A binder at this site on acetone carboxylase from Microbacteriaceae faced two kinds of chemistry side by side: a patch of aromatic and aliphatic side chains, and a set of positively charged arginine and lysine residues.

Target sequence: MSLLGWGSEPAAPQCSRAGCREDARWNVNWRNPRIHGLERVKVWLACDEHRDYLEGYLAARDFPVVVTPLGEAVDIVPDSTGGAG

Starting binder sequence: SPEIRYHERKIRQVERVIKIFKRILAKLKSPEKRRKVKENLALADETLLLLKQVISEAKQIPPEHAVLHFALAQSYLNDIEEVFDAMINVINN

The predicted pose of the binder on its target:
């Protein structure tokens, strides 16, 4: 595919809230279950203040999401029980 | 909003590519290739709908509040790209 095919999944190297410059403290690990199996993990980074915001944003859209401390990678994100959040 | 215009342009590009794959599907001889391409086209159509929805939502709020909408939109575009690549591999192999 060459729609814009050189961009890999964007890493979120800083807290994703606009204007936030706080250190990331959390991995917000998620996946798109419509396309990917359990092993294709996407990561957004969050500070303490915005962790629940990012997690809630994804959960409200029924994405499986697991929050871990920064640097604790996960190999899979299991299906949720209907987008708890 | 430059982000809105960017994503609307990408949506139109995705629609054109989907149309091309649908024409290719109509000419594929292999039943197994046809099934796989059809399955991937359905995934692309579904993801495109979600991309359109998140952009529609982003248009209704100030851009500074839409940062996650644009991040999610980009993730949908990347997912569609993966689906397109999978279809290309099916067609060619």
């Amino acid at each position: 595919m060459s729609l814009l095919g050189w961009g890999s999944e964007p890493a979120a190297p800083q807290c994703s809230r606009a204007g936030c410059r706080e250190d990331a403290r959390w991995n917000v690990n998620w996946r798109n279950p419509r396309i990917h199996g359990l092993e294709r993990v996407k990561v957004w980074l969050a500070c303490d203040e915005h962790r629940d915001y990012l997690e809630g944003y994804l959960a409200a859209r029924d994405f499986p999401v697991v929050v871990t401390p920064l640097g604790e990678a996960v190999d899979i994100v299991p299906d949720s029980t209907g987008g708890a959040g | 909003s430059p982000e809105i215009r960017y994503h609307e342009r990408k949506i139109r590009q995705v629609e054109r590519v989907i149309k091309i794959f649908k024409r290719i599907l109509a000419k594929l001889k292999s039943p197994e290739k046809r099934r796989k391409v059809k399955e991937n086209l359905a995934l692309a159509d579904e993801t495109l709908l979600l991309l359109k929805q998140v952009i529609s939502e982003a248009k209704q709020i100030p851009p500074e509040h839409a940062v996650l909408h644009f991040a999610l939109a980009q993730s949908y575009l990347n997912d569609i790209e993966e689906v397109f690549d999978a279809m290309i591999n099916v067609i060619n192999n």

The 93-residue minibinder met the target through its second and third helices. Every effect described here rests on a model's assessment of a predicted interface, so structures and outcomes alike were computed rather than measured. Each step mutated the baseline, the best binder up to that point.

## Step 1: H69K, N78D

H69K with N78D gave a poorer predicted binder. In helix 3, binder His69 had lain against target Tyr57 and shared a backbone hydrogen bond with it, while binder Asn78 only grazed target Ser8. The variant could not be placed reliably, but His69 seemed the likelier loss.

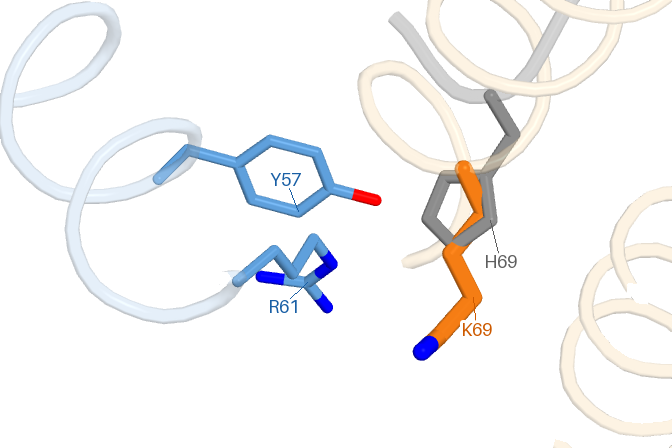
H69K beside target Tyr57 and Arg61, with the old side chain gray, the new one orange and target residues blue. These views use one predicted model apiece and draw its polar contacts as dashes; some don't hold up in repeat predictions, and the text doesn't count them.

## Step 2: A71L

A71L left predicted binding about the same and was not kept. The pose shifted, but leucine rested on target Trp44 as alanine had, finding no new partner.

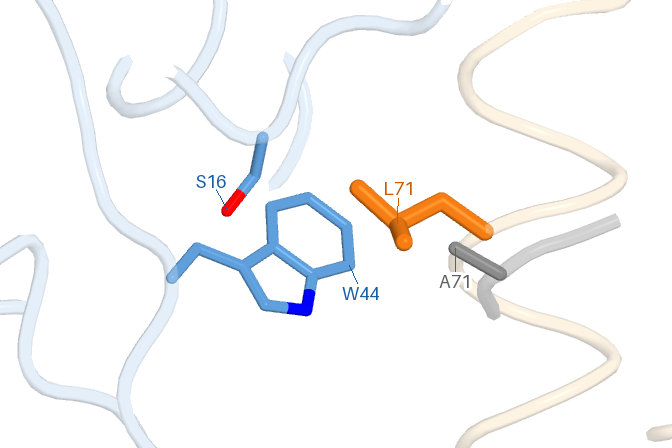
A71L with target Ser16 and Trp44.

## Step 3: A71V, L72Q

Combining A71V and L72Q made a far poorer predicted binder, with no dependable pose. Binder Ala71 had touched target Trp44, and binder Leu72 had nestled among target Trp30, Tyr57 and Phe63. Burying glutamine's polar amide among those rings was plausibly the larger cost.

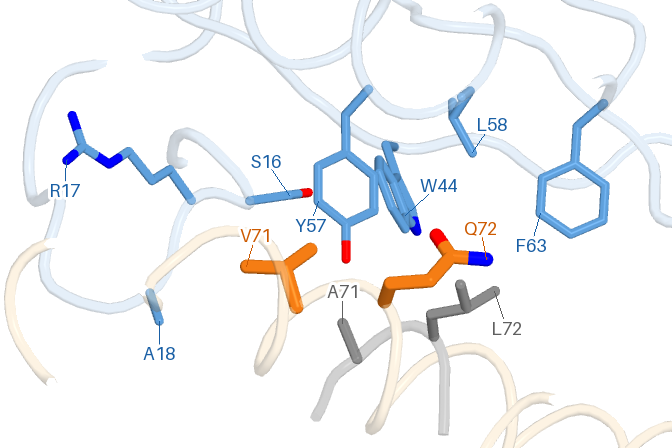
L72Q and A71V near target Trp44, Tyr57 and Phe63.

## Step 4: S75D

S75D produced a better predicted binder and became the baseline. The pose shifted, and this helix 3 residue stayed against target Trp30, turned its hydrogen bond with target Lys42 into a salt bridge, and gained a hydrogen bond to target Trp44. A carboxylate probably complemented the lysine better than a neutral hydroxyl.

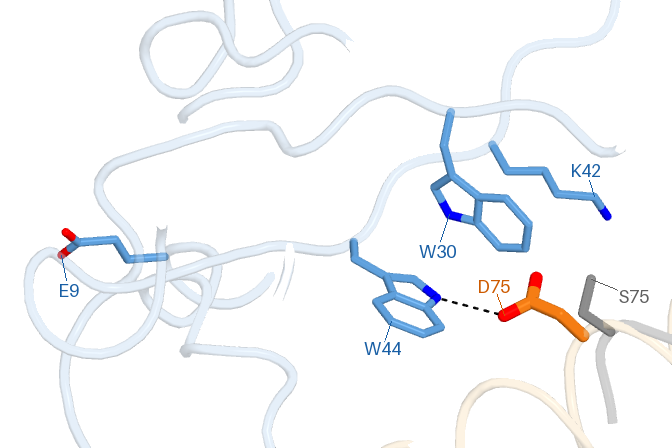
S75D with target Trp30, Lys42 and Trp44.

## Step 5: V54M, L68A, D75T

V54M, L68A and D75T together yielded a far poorer predicted binder that could not be positioned with confidence. Binder Val54 had only brushed target Tyr57, whereas binder Leu68 had covered target Trp44, Tyr53, Leu54 and Tyr57. Shortening that leucine and removing the charge of binder Asp75 could both have contributed.

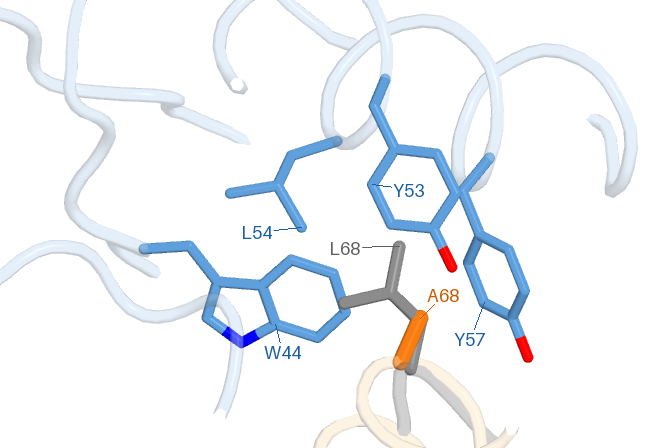
L68A with target Trp44, Tyr53, Leu54 and Tyr57.

## Step 6: L72Y, D79V

With L72Y and D79V, the design was a far poorer predicted binder, and its placement was uncertain. Tyrosine may have crowded the aromatic pocket around binder Leu72, while valine could not replace the salt bridge from binder Asp79 to target Lys42.

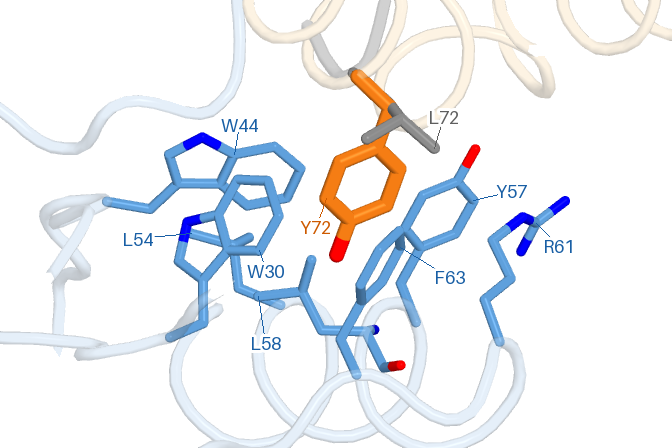
L72Y, laid onto the earlier pose, among target Trp30, Trp44, Tyr57 and Phe63.

## Step 7: T47Y, E82Q

T47Y plus E82Q made a comparable predicted binder, so the baseline stood. In helix 2, binder Tyr47 kept contact with target Ile35 and added a hydrogen bond to target His36, while binder Gln82 held target Arg40 by a hydrogen bond instead of a salt bridge. Gains and losses may have cancelled.

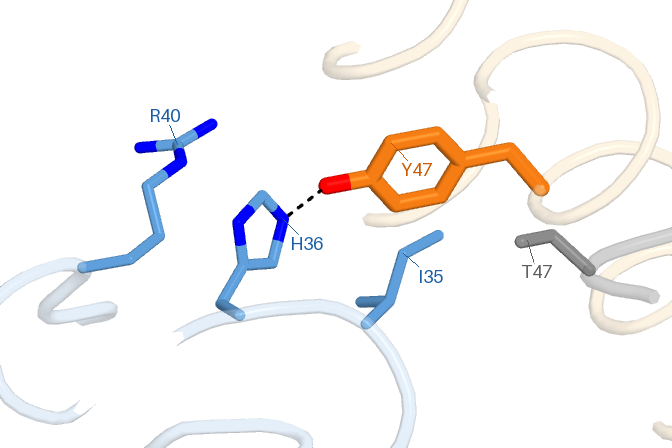
T47Y with target Ile35, His36 and Arg40.

## Step 8: L68M, H69V, L72W

L68M, H69V and L72W resulted in a far poorer predicted binder without a reliable pose. All three original residues had contacted target Tyr57, and binder His69 had also hydrogen-bonded to target Arg61. The replacements were all hydrophobic, suggesting that this patch required more than nonpolar surface.

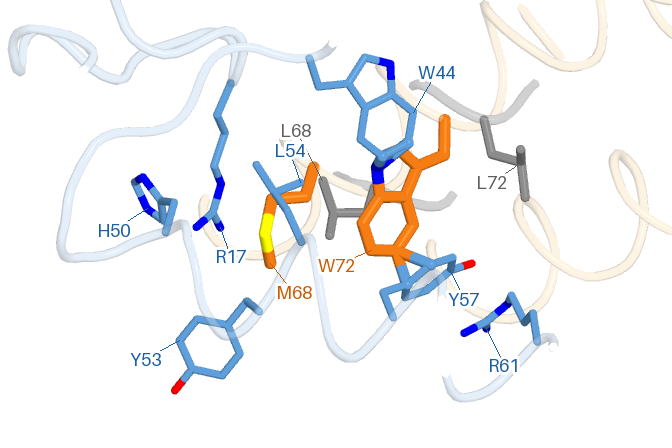
L72W and L68M near target Trp44, Tyr53, Leu54 and Tyr57.

## Step 9: E57L

The E57L variant was a poorer predicted binder. Binder Glu57 in helix 2 had formed a salt bridge with target Arg61, which leucine scarcely reached. Losing that charge pair was the likely cause.

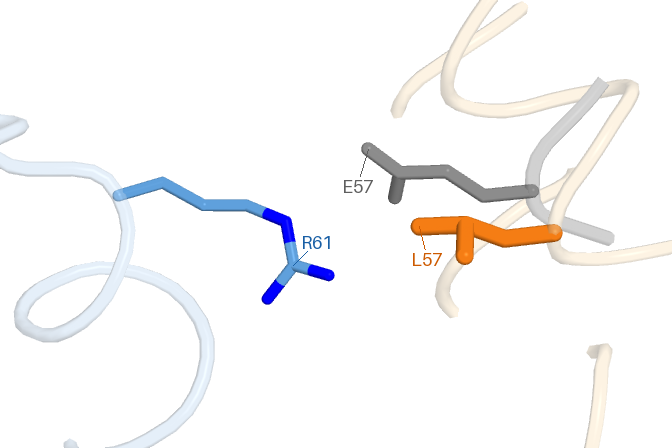
E57L with target Arg61.

## Step 10: L68P

L68P alone made a far poorer predicted binder. Proline still met target Trp44, Tyr53 and Tyr57 but lost target Leu54, and helix 2 lost contacts with target Arg34 and Ile35. With a shorter reach and a constrained backbone, proline may have both underfilled the patch and distorted helix 3.

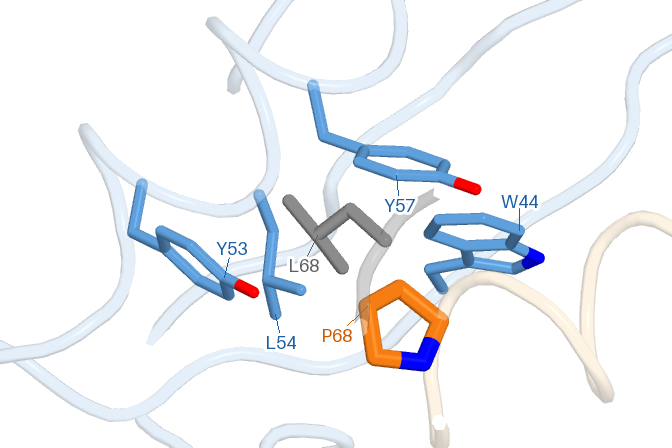
L68P with target Trp44, Tyr53, Leu54 and Tyr57.

## Step 11: L68F, H69M, L72W

The design carrying L68F, H69M and L72W was a far poorer predicted binder, and no trustworthy pose emerged. As in step 8, three residues around target Tyr57 changed together. Oversized rings or the loss of the histidine's hydrogen bond to target Arg61 could have been responsible.

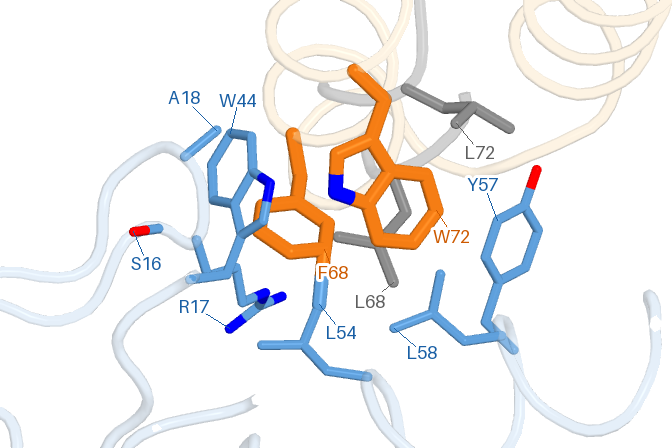
L72W and L68F near target Trp44, Leu54 and Tyr57.

## Step 12: R23K

R23K left predicted binding essentially unchanged and was dropped. Neither side chain made lasting contact with the target from this helix 1 position.

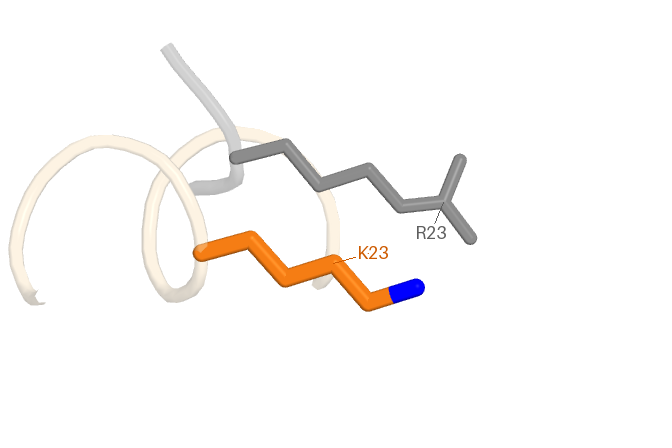
R23K, with no target residue near enough to draw.

## Step 13: E46L, D75A

Pairing E46L with D75A gave a poorer predicted binder. Binder Leu46 leaned on target Arg34, which glutamate had only skimmed. Binder Ala75 still touched target Trp30 but lost the polar bonds to target Lys42 and Trp44, the more probable cause in view of step 4.

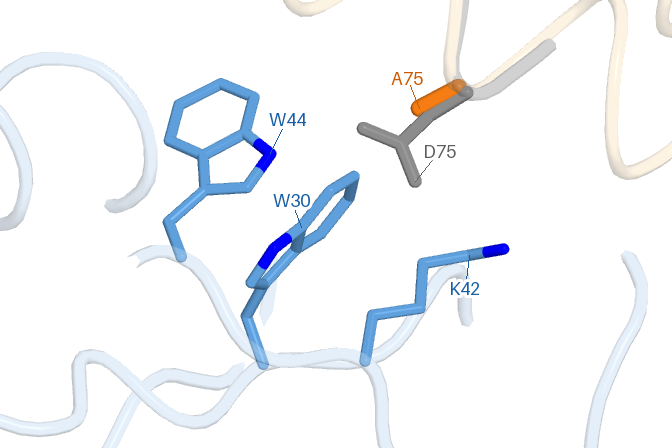
D75A with target Trp30, Lys42 and Trp44.

## Step 14: N89S

N89S made no appreciable difference to predicted binding and was not retained. This helix 3 position had no persistent target contact before or after.

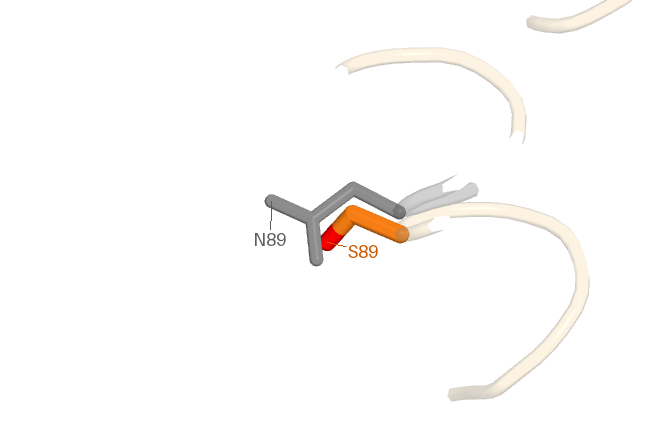
N89S, with no target residue within drawing range.

## Step 15: E46L, A71L

E46L and A71L together made a better predicted binder, and both entered the baseline. Binder Leu71 reached target Ser16 as well as Trp44, while binder Asp75 settled against target Lys42 and gave up its hydrogen bond to target Trp44. Binder Leu46, like the glutamate, hardly met target Arg34. Since A71L had been neutral on an earlier baseline, the gain could not be assigned to either mutation.

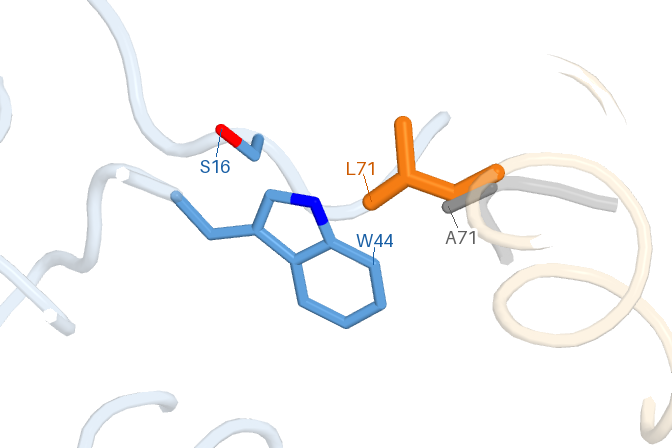
A71L with target Ser16 and Trp44.

## Step 16: L50S, D75N, Y76P

L50S, D75N and Y76P led to a far poorer predicted binder of uncertain placement. Binder Leu50 had rested on target Arg34 and Ile35, and binder Tyr76 had engaged target Asn32 and Ile35. Besides altering these positions, the mutations removed the charge facing target Lys42 and put a likely helix breaker within helix 3.

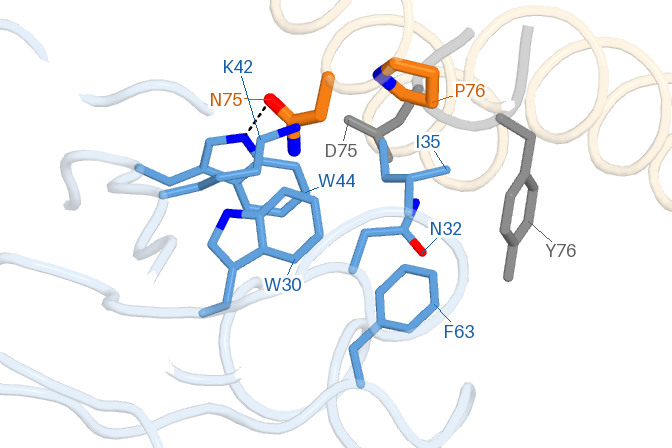
D75N and Y76P near target Trp30, Asn32, Ile35 and Lys42.

## Step 17: L50K, L68F, L71Y

Introducing L50K, L68F and L71Y gave a far poorer predicted binder. In a shifted pose, binder Lys50 brought positive charge close to target Arg34, binder Phe68 spread onto target Ser16 and Arg17, and binder Tyr71 lost target Ser16. Repulsion or awkwardly bulky rings may have outweighed the added contacts.

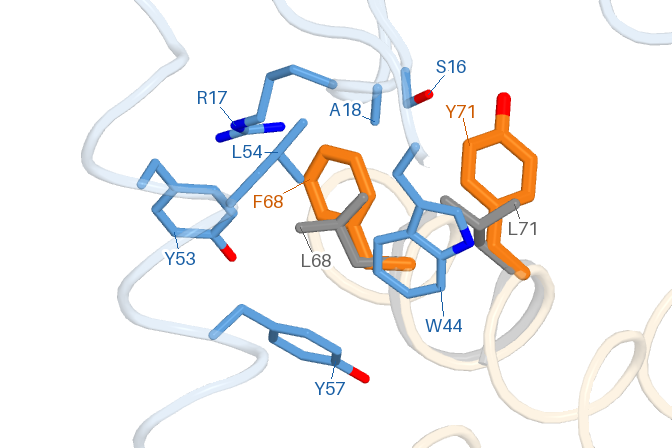
L68F and L71Y near target Ser16, Arg17, Trp44 and Tyr57, with the old binder laid onto the new pose.

## Step 18: L50Y, V67K, D75W

The L50Y, V67K and D75W variant was a far poorer predicted binder. Binder Tyr50 hydrogen-bonded to target Arg34 but left target Ile35, and binder Lys67 stayed on target Ala18. Binder Trp75 lay across target Trp30, Lys42 and Trp44 without the salt bridge. The more positive binder probably suited this basic surface less well.

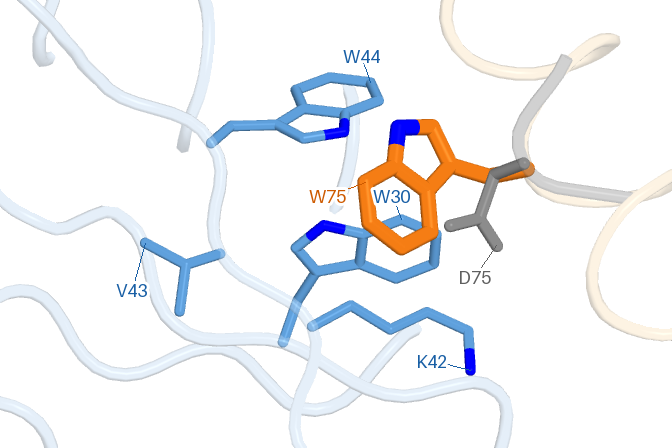
D75W with target Trp30, Lys42 and Trp44.

## Step 19: I24A, L43R, L50D

I24A, L43R and L50D delivered a better predicted binder, and all three were kept. Binder Asp50 stayed against target Arg34 and added a salt bridge to it. Binder Arg43 closed onto target Ile35 as binder positions 47 and 50 released it, while position 24 still made no regular contact. The new charge pair was a plausible contributor, though it was never tested alone.

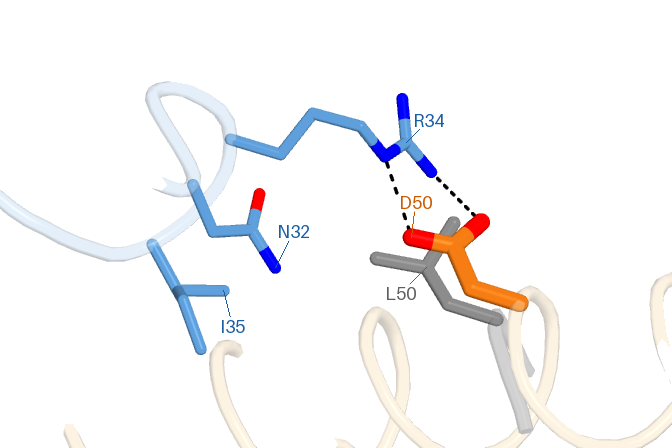
L50D with target Asn32, Arg34 and Ile35.

## The final design

The best design carried I24A, L43R, E46L, L50D, A71L and S75D. It was a far better predicted binder than the start, with a confidently modelled interface.

Final sequence: SPEIRYHERKIRQVERVIKIFKRALAKLKSPEKRRKVKENLARADLTLLDLKQVISEAKQIPPEHAVLHFLLAQDYLNDIEEVFDAMINVINN

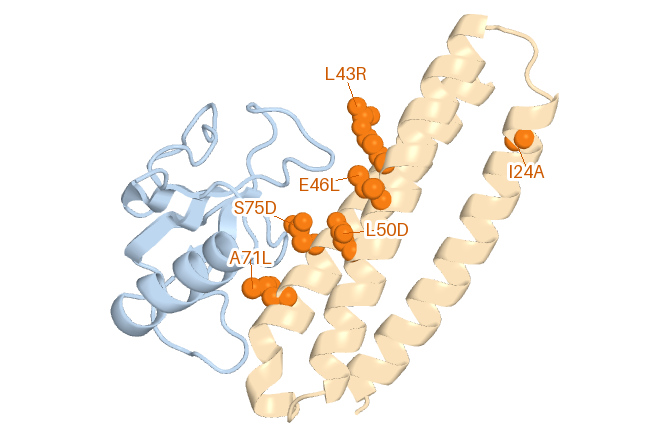
The final complex, with the target pale blue, the binder pale orange and side chains that differ from the start as orange spheres.

The predictions favored a hydrophobic center of moderate bulk on helix 3. Binder Leu68 covered target Tyr53, Leu54 and Tyr57, and binder Leu72 sat among target Trp30, Trp44, Tyr57 and Phe63. Alongside them, binder His69 hydrogen-bonded to target Tyr57 and Arg61, and binder position 71 accommodated leucine against target Trp44.

Around that center, they favored acidic side chains: binder Asp75 for target Lys42 and binder Glu57 for target Arg61, both supported by single mutations, and less certainly binder Asp50 for target Arg34 and binder Asp79 for target Arg40 and Lys42. They disfavored proline in helix 3 and the loss of those acids. Designs that resized binder Leu68 or Leu72, made Leu72 polar, replaced His69 or put lysine at position 50 also fared poorly, though mostly with other mutations present.